# Editing a minibinder against a MoaD/ThiS family protein

The target is a MoaD/ThiS family protein from Tissierellia.

Target sequence: MIKTKVRFASYLQEITGAWEEAWQISDGSNIYELIDKLIACYGKKLEDAIYGEDGEQRPGLRILLNGRDIRFLDDEKLVLSNGDIVLILPVLAGG

Starting binder: PLSEKAEQAIYFVRAYRKLLVDHEIDENPKEAMLAFIEDEKQYYKNEPEAIKVLEEFEKEVKAQ

Computed backbone of the complex, before any changes:
């Protein structure tokens, strides 16, 4: 098991009730497996905040692994390590 | 008026900066902001108005 921290920015805190939570996940898990566990815990409200109707990550949302956008990380770097910090940052305004 | 993409870029830079300040989560917020802006410039690489805004923020951060 590895220990990570997940940070919920902006209105996501209203869904999760916390800015930061500790999460344990199996060795060799990637960030998308962690996101699946978060959605299993917090339900459709979190799922809808992350994914659009097309099932794709919303363009107005950033997911950072140790301060770097996961869209620009190689696949091997998406595998989580002990002490990793994940930040989920949604668009706040719908303009 | 700015394009939708440029407004979005402004939003994310301001939101991340506010988050770093509010939670005091980084010993080096200048480096954290520059890394964030670097990734946003890659995301918006084909959006010249967004790039212009991001470069202005980058210059502001470097001057602090």
């Amino acid at each position: 098991m590895i220990k990570t921290k997940v940070r919920f920015a902006s209105y996501l805190q209203e869904i999760t009730g916390a800015w930061e939570e500790a999460w344990q996940i199996s060795d060799g898990s990637n960030i998308y497996e962690l996101i699946d566990k978060l959605i299993a815990c917090y339900g459709k409200k979190l799922e809808d905040a992350i994914y659009g109707e097309d099932g794709e990550q919303r363009p107005g949302l950033r997911i950072l692994l140790n301060g770097r956008d996961i869209r620009f990380l190689d696949d091997e770097k998406l595998v989580l390590s002990n002490g990793d910090i994940v930040l989920i940052l949604p668009v706040l305004a719908g303009g | 008026p700015l394009s939708e993409k440029a407004e979005q870029a402004i939003y994310f830079v301001r939101a991340y900066r506010k988050l770093l300040v509010d939670h005091e989560i980084d010993e080096n917020p200048k480096e954290a902001m520059l890394a964030f802006i670097e990734d946003e410039k890659q995301y918006y690489k084909n959006e010249p108005e967004a790039i212009k805004v991001l470069e202005e923020f980058e210059k502001e951060v470097k001057a602090q």

All structures and outcomes here come from computation, not from experiment.

## E40D

Q: Binder E40, in helix 2, packs against target R62 and forms a salt bridge with it, close to the like-charged target D69. Suppose E40D were present. Would this binder become a poorer binder of the target?

A: Yes, a much poorer one, as predicted. D40 keeps the salt bridge but loses the packing, and binder E38 loses its bridge to target R68. Charge alone seems insufficient: the reach of glutamate probably matters too.

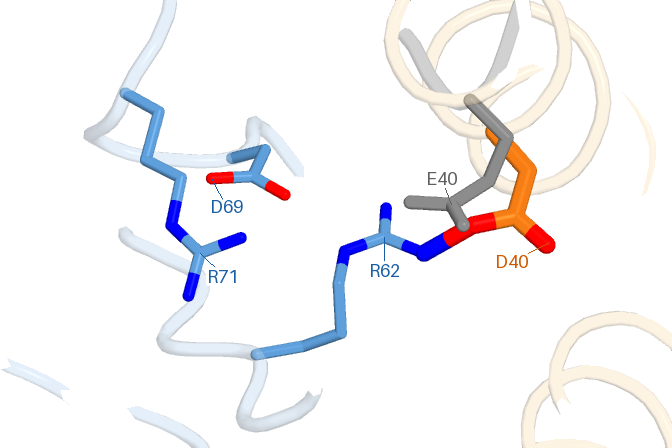
E40D beside target R62, D69 and R71, with the old side chain gray, the new one orange and target residues blue. Only one of the repeated predictions is pictured each time, with dashes for its possible hydrogen bonds; a bond that most other predictions lack is treated as absent in the text.

## F12Y/D39N

Q: Binder F12, in helix 1, rests on target G60, R62, L89 and V91. Binder D39, in helix 2, pairs with target R68, hydrogen-bonds to the D69 backbone and touches D69 and F72. How would binding shift with F12Y/D39N?

A: It would likely weaken greatly. Y12 hydrogen-bonds to the target G60 backbone but leaves V91, while N39 only bonds to the target G67 backbone. Neutral asparagine cannot form the salt bridge, though either edit could be responsible.

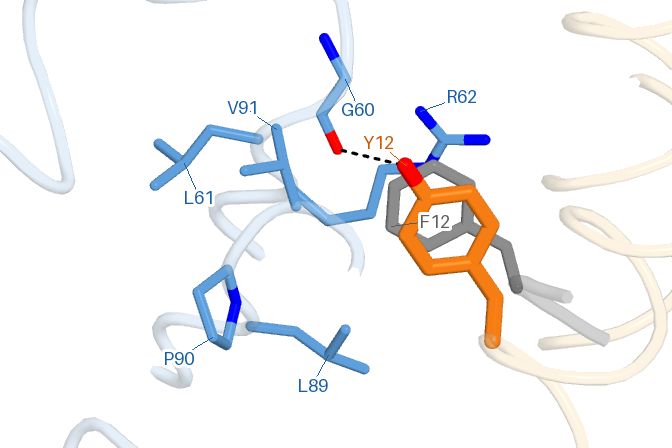
F12Y among target G60, R62, L89 and V91.

## I25A

Q: Binder I25 lies in a loop, against target W19. State whether I25A is favourable or unfavourable for binding.

A: Neither; it looks neutral in the prediction, and the starting design stays. A25 still touches target W19, and its backbone hydrogen-bonds to target R7. The bulk of isoleucine appears dispensable here.

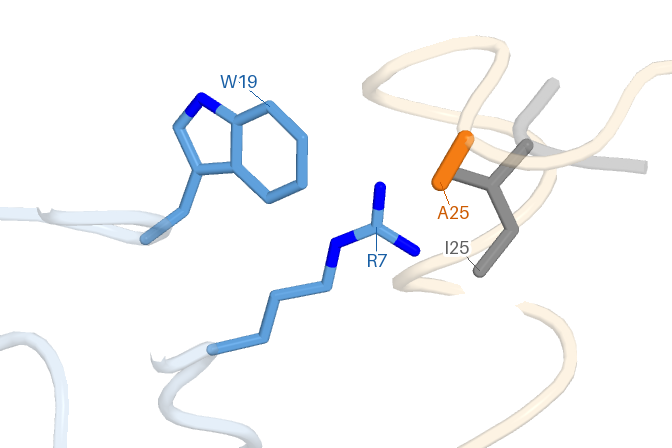
I25A near target R7 and W19.

## H23K/E56Q

Q: Binder H23, in helix 1, leans on target W19, while binder E56, in helix 3, makes no lasting contact. Suppose H23K/E56Q were present. Would the binder be poorer?

A: No, it is predicted to be better, and becomes the best design so far. K23 still lies against target W19, Q56 stays clear of the target, and binder Y44 loses a hydrogen bond to target R62. Lysine's positive charge may suit an aromatic ring, but neither edit can be credited alone.

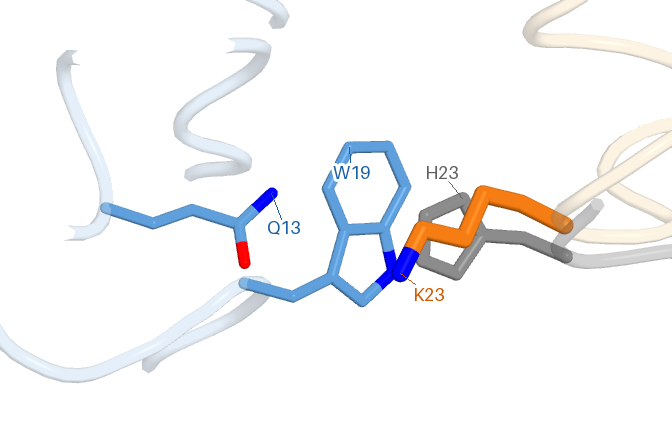
H23K near target Q13 and W19.

## Y16W/K23I

Q: Binder Y16, in helix 1, covers the target's strand residues L64, L87 and L89, and binder K23 touches target W19. How would binding shift with Y16W/K23I?

A: It would likely weaken sharply, and no reliable bound structure emerges. Tryptophan may be too large for the leucine patch, or branched isoleucine may be a poor substitute for lysine.

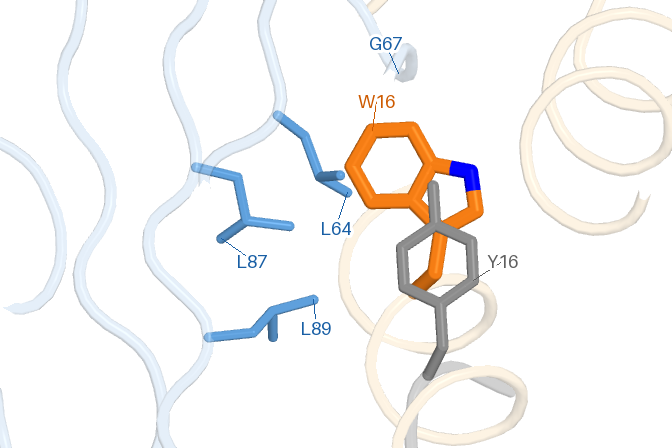
Y16W beside target L64, L87 and L89.

## F12N/L19Y

Q: Binder F12 contacts target G60, R62 and V91, and binder L19, also in helix 1, contacts target A9, W19 and L87. Is F12N/L19Y favourable or unfavourable?

A: Strongly unfavourable, by prediction. N12 only grazes target G60 and R62. Y19 keeps target L87 and hydrogen-bonds to R7, but gives up A9 and W19. The new polar contact probably cannot repay the nonpolar packing lost at both positions.

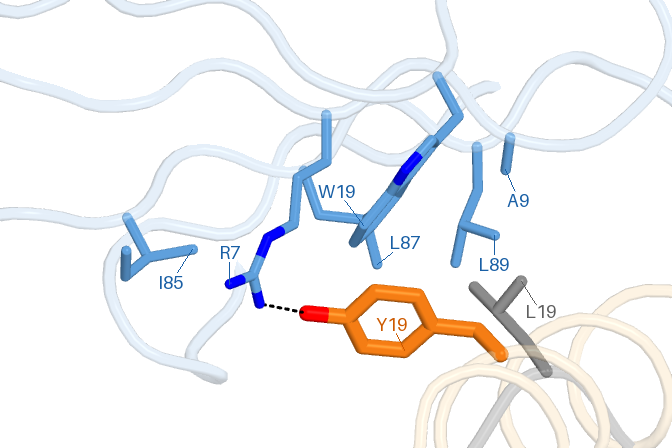
L19Y among target R7, A9, W19 and L87.

## F12H/F36D

Q: Binder F12 sits on target G60, R62 and V91, and binder F36, in helix 2, on target L64. Suppose F12H/F36D were present. Would the binder be poorer?

A: Yes, far poorer in the calculation, which cannot place it with confidence. Both edits make a nonpolar contact polar, and burying aspartate against a leucine would plausibly be costly.

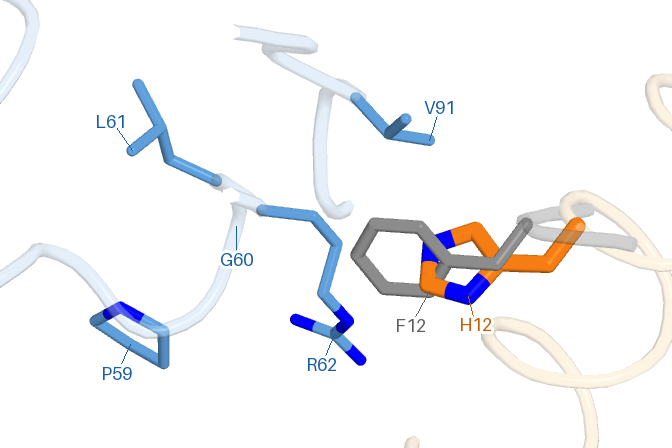
F12H laid onto the earlier design's pose, near target G60, R62 and V91.

## K23M

Q: Binder K23 rests against target W19. How would binding shift with K23M?

A: It would likely weaken. M23 still touches target W19 and the binder gains contacts elsewhere, so the contacts do not explain the decline. Methionine is similar in length but uncharged, which suggests that lysine's charge is useful.

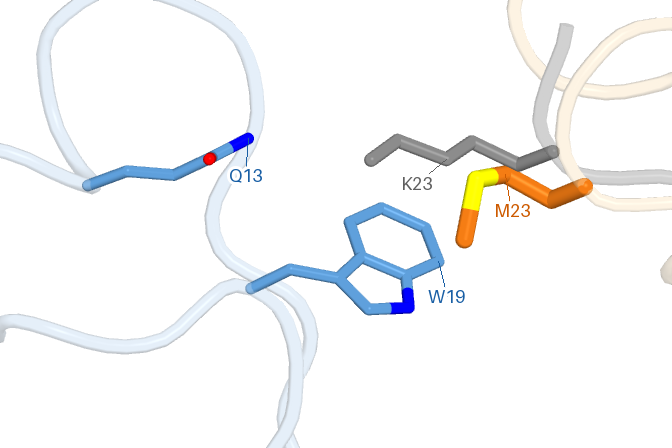
K23M near target Q13 and W19.

## K23A/A35S

Q: Binder K23 meets target W19, while binder A35, in helix 2, just brushes target G67 and R68. State whether K23A/A35S is favourable or unfavourable.

A: It is predicted to be very unfavourable, with no dependable binding arrangement. Alanine removes the long, charged side chain next to target W19, and serine tends to destabilise helices. Either could contribute.

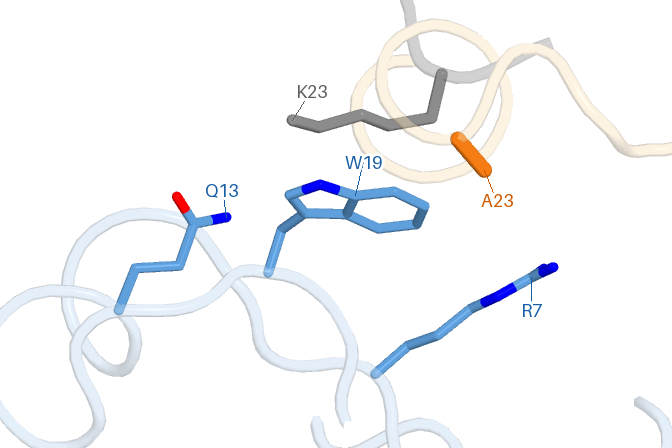
K23A near target R7, Q13 and W19.

## D39E/E40L

Q: Binder D39 and E40 form salt bridges with target R68 and R62, respectively. Suppose D39E/E40L were present. Would the binder be poorer?

A: Yes, much poorer according to the model, and it docks differently. E39 now touches target L92, and L40 has no lasting partner. The two acids probably help set the binder's orientation.

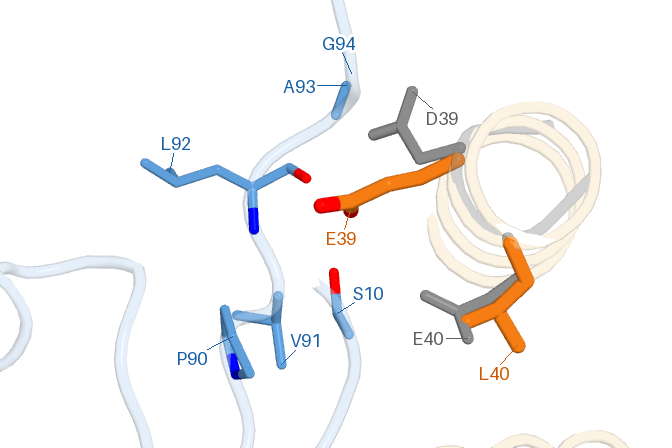
D39E/E40L near target P90, V91 and L92, with the old binder laid onto the new pose.

## I25M/D26A

Q: In the binder's loop, I25 touches target W19 and D26 has no stable contact. How would binding shift with I25M/D26A?

A: It would probably strengthen, and both edits join the best design so far. M25 stays on target W19, and A26 remains out of contact. Binder F12 regains target L89, and binder Y44 its hydrogen bond to target R62. Flexible methionine or the removal of a charge may help the binder settle, but their effects cannot be separated.

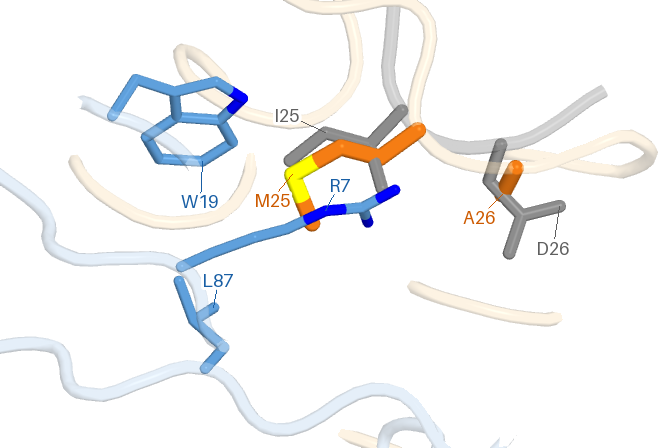
I25M/D26A near target R7, W19 and L87.

## F36Y/Y43I

Q: In helix 2, binder F36 contacts target L64, and binder Y43 lies against target R62, R71 and F72. Is F36Y/Y43I favourable or unfavourable?

A: Highly unfavourable, as computed. Both new residues keep the same partners, but binder F12 loses target L61 and binder Y16 loses target L89. Isoleucine may cover the arginines less well than a flat ring, or the added hydroxyl may disturb packing near target L64.

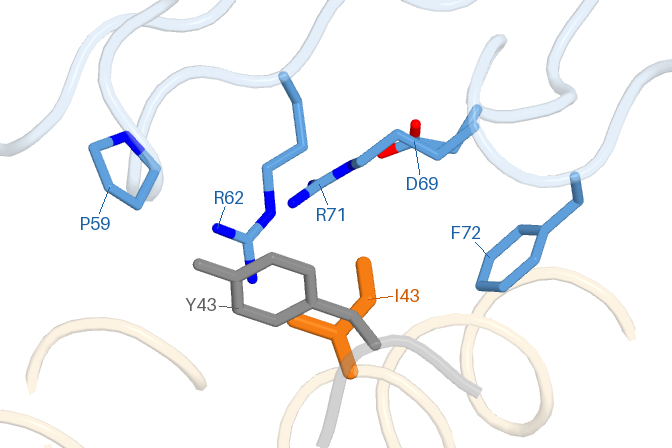
Y43I among target R62, R71 and F72.

## Y11A

Q: Binder Y11, in helix 1, packs against target V91 and L92, near the end of the target chain. Suppose Y11A were present. Would the binder be poorer?

A: No, the prediction is for a better one, and it becomes the best design so far. A11 touches only target V91, while binder F36 gains target L89. A small, helix-favouring residue may let the central hydrophobic residues seat more closely.

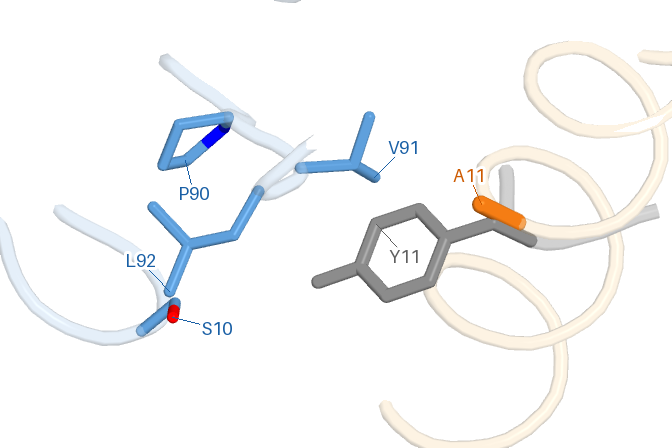
Y11A near target P90, V91 and L92.

## L19K/K23Q

Q: Binder L19 contacts target W19 and L87, and binder K23 also contacts that tryptophan. How would binding shift with L19K/K23Q?

A: It would likely weaken a great deal. K19 touches only target A9. Q23 stays on target W19, but binder M25 loses it. The edits put a charge at a nonpolar contact and remove an apparently useful one, so both may hurt.

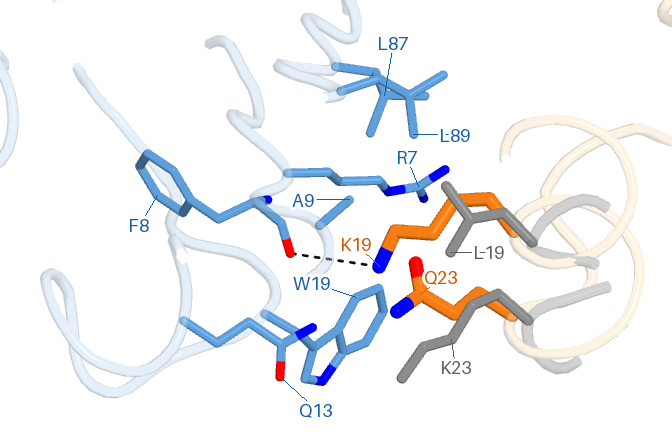
L19K/K23Q among target A9, W19 and L87.

## F12Y/L19Y

Q: Binder F12 nestles against target G60, L61, R62 and V91, and binder L19 against target W19 and L87. State whether F12Y/L19Y is favourable or unfavourable.

A: Very unfavourable in the model. Y12 hydrogen-bonds to target R62 and the G60 and L92 backbones, and Y19 to target R7. However, the binder's packing on target L61, V91 and W19 shrinks. Again, extra hydrogen bonds seem a poor trade for nonpolar fit.

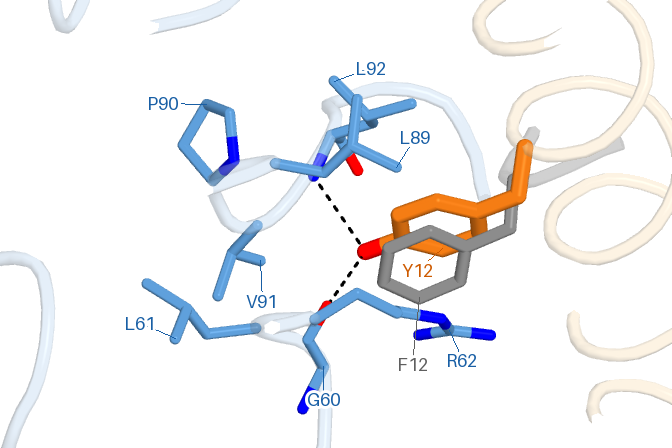
F12Y among target G60, R62, V91 and L92.

## D39A

Q: Binder D39 pairs with target R68, bonds to the D69 backbone and touches D69 and F72. Suppose D39A were present. Would the binder be poorer?

A: Yes, it is expected to be far poorer. A39 keeps only target F72. With no other edit involved, this points to the carboxylate's salt bridge and hydrogen bond as an anchor.

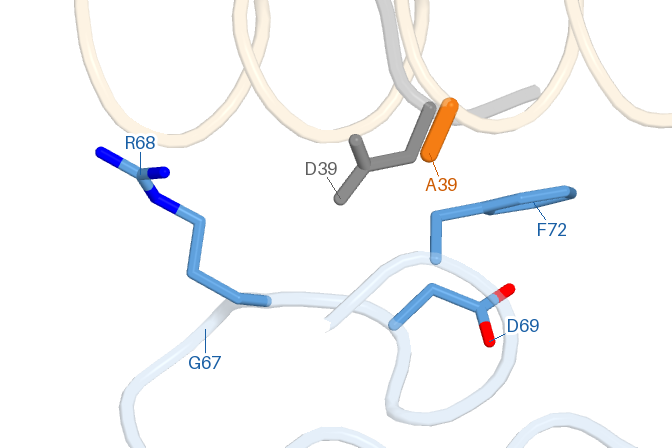
D39A beside target R68, D69 and F72.

## E40K

Q: Binder E40 pairs with target R62, close to the acidic target D69. How would binding shift with E40K?

A: It would likely weaken severely. The binder moves to a different pose, where K40 meets target T16, G17, E21 and Y42. Repulsion from target R62 probably outweighs any attraction to D69 at the original site.

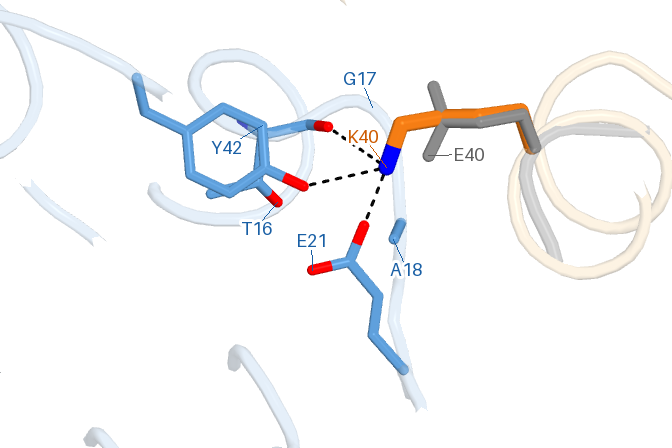
E40K near target T16, G17, E21 and Y42, with the old binder laid onto the new pose.

## M25K/Y44K

Q: Binder M25 touches target W19, and binder Y44, in helix 2, hydrogen-bonds to target R62. Is M25K/Y44K favourable or unfavourable?

A: The prediction is strongly unfavourable. K25 loses contact with the target, K44 brings a positive charge close to target R62, and binder E40 stops packing on that arginine. A new salt bridge from binder E24 to target R7 apparently cannot offset these changes.

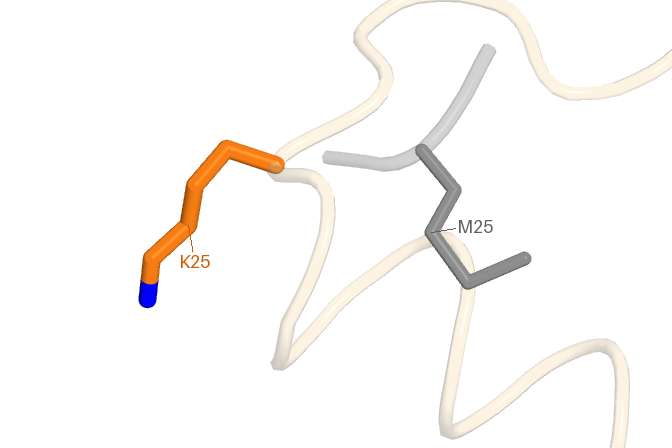
M25K with the old binder laid onto the new pose, and no target residue close enough to be drawn.

## D39L

Q: Binder D39 makes polar contacts with target R68 and D69 and also touches target F72. Suppose D39L were present. Would the binder be poorer?

A: Yes, far poorer by prediction, with no trustworthy docked structure. Leucine might suit the phenylalanine, but it can form neither the salt bridge nor the hydrogen bond, which seem to matter more.

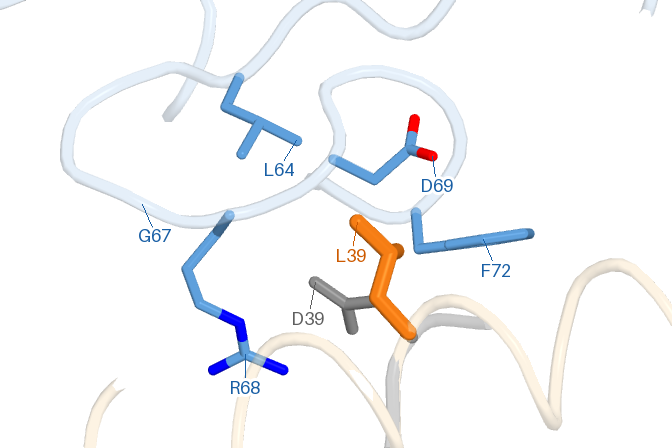
D39L laid onto the earlier design's pose, near target R68, D69 and F72.

## What this target wants from a binder

The best design overall carries Y11A/H23K/I25M/D26A/E56Q. It is predicted to bind far better than the start, with a confidently modelled interface.

Final binder: PLSEKAEQAIAFVRAYRKLLVDKEMAENPKEAMLAFIEDEKQYYKNEPEAIKVLEQFEKEVKAQ

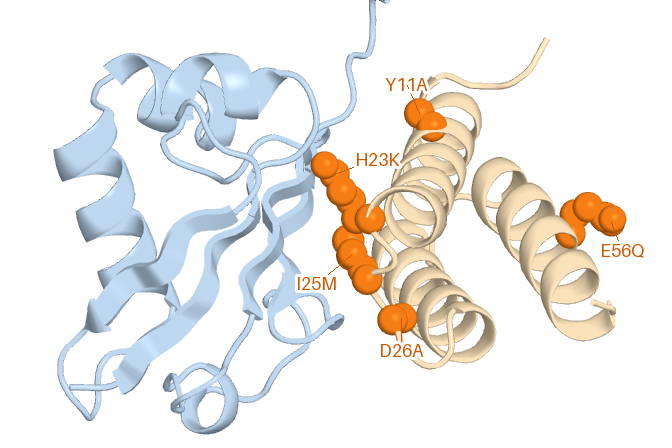
The final complex, with the target pale blue, the binder pale orange and side chains that differ from the start as orange spheres.

The predictions favour a hydrophobic centre, with binder F12, Y16, L19 and F36 covering target L61, L64, L87, L89 and V91. Every mutant that made these positions larger or more polar fared much worse, although each carried two edits. At neighbouring binder position 11, alanine is preferred to tyrosine.

Beside this centre, the predictions favour two particular acids: binder D39 for target R68 and the D69 backbone, and binder E40 for target R62. Binder Y43 and Y44 add packing and a hydrogen bond around target R62. At target W19, lysine is preferred to methionine at binder position 23, while position 25 accepts isoleucine, alanine or methionine.

The predictions argue against removing the acid at 39, shortening the one at 40, placing lysine near target R62, or giving up nonpolar packing to gain hydrogen bonds.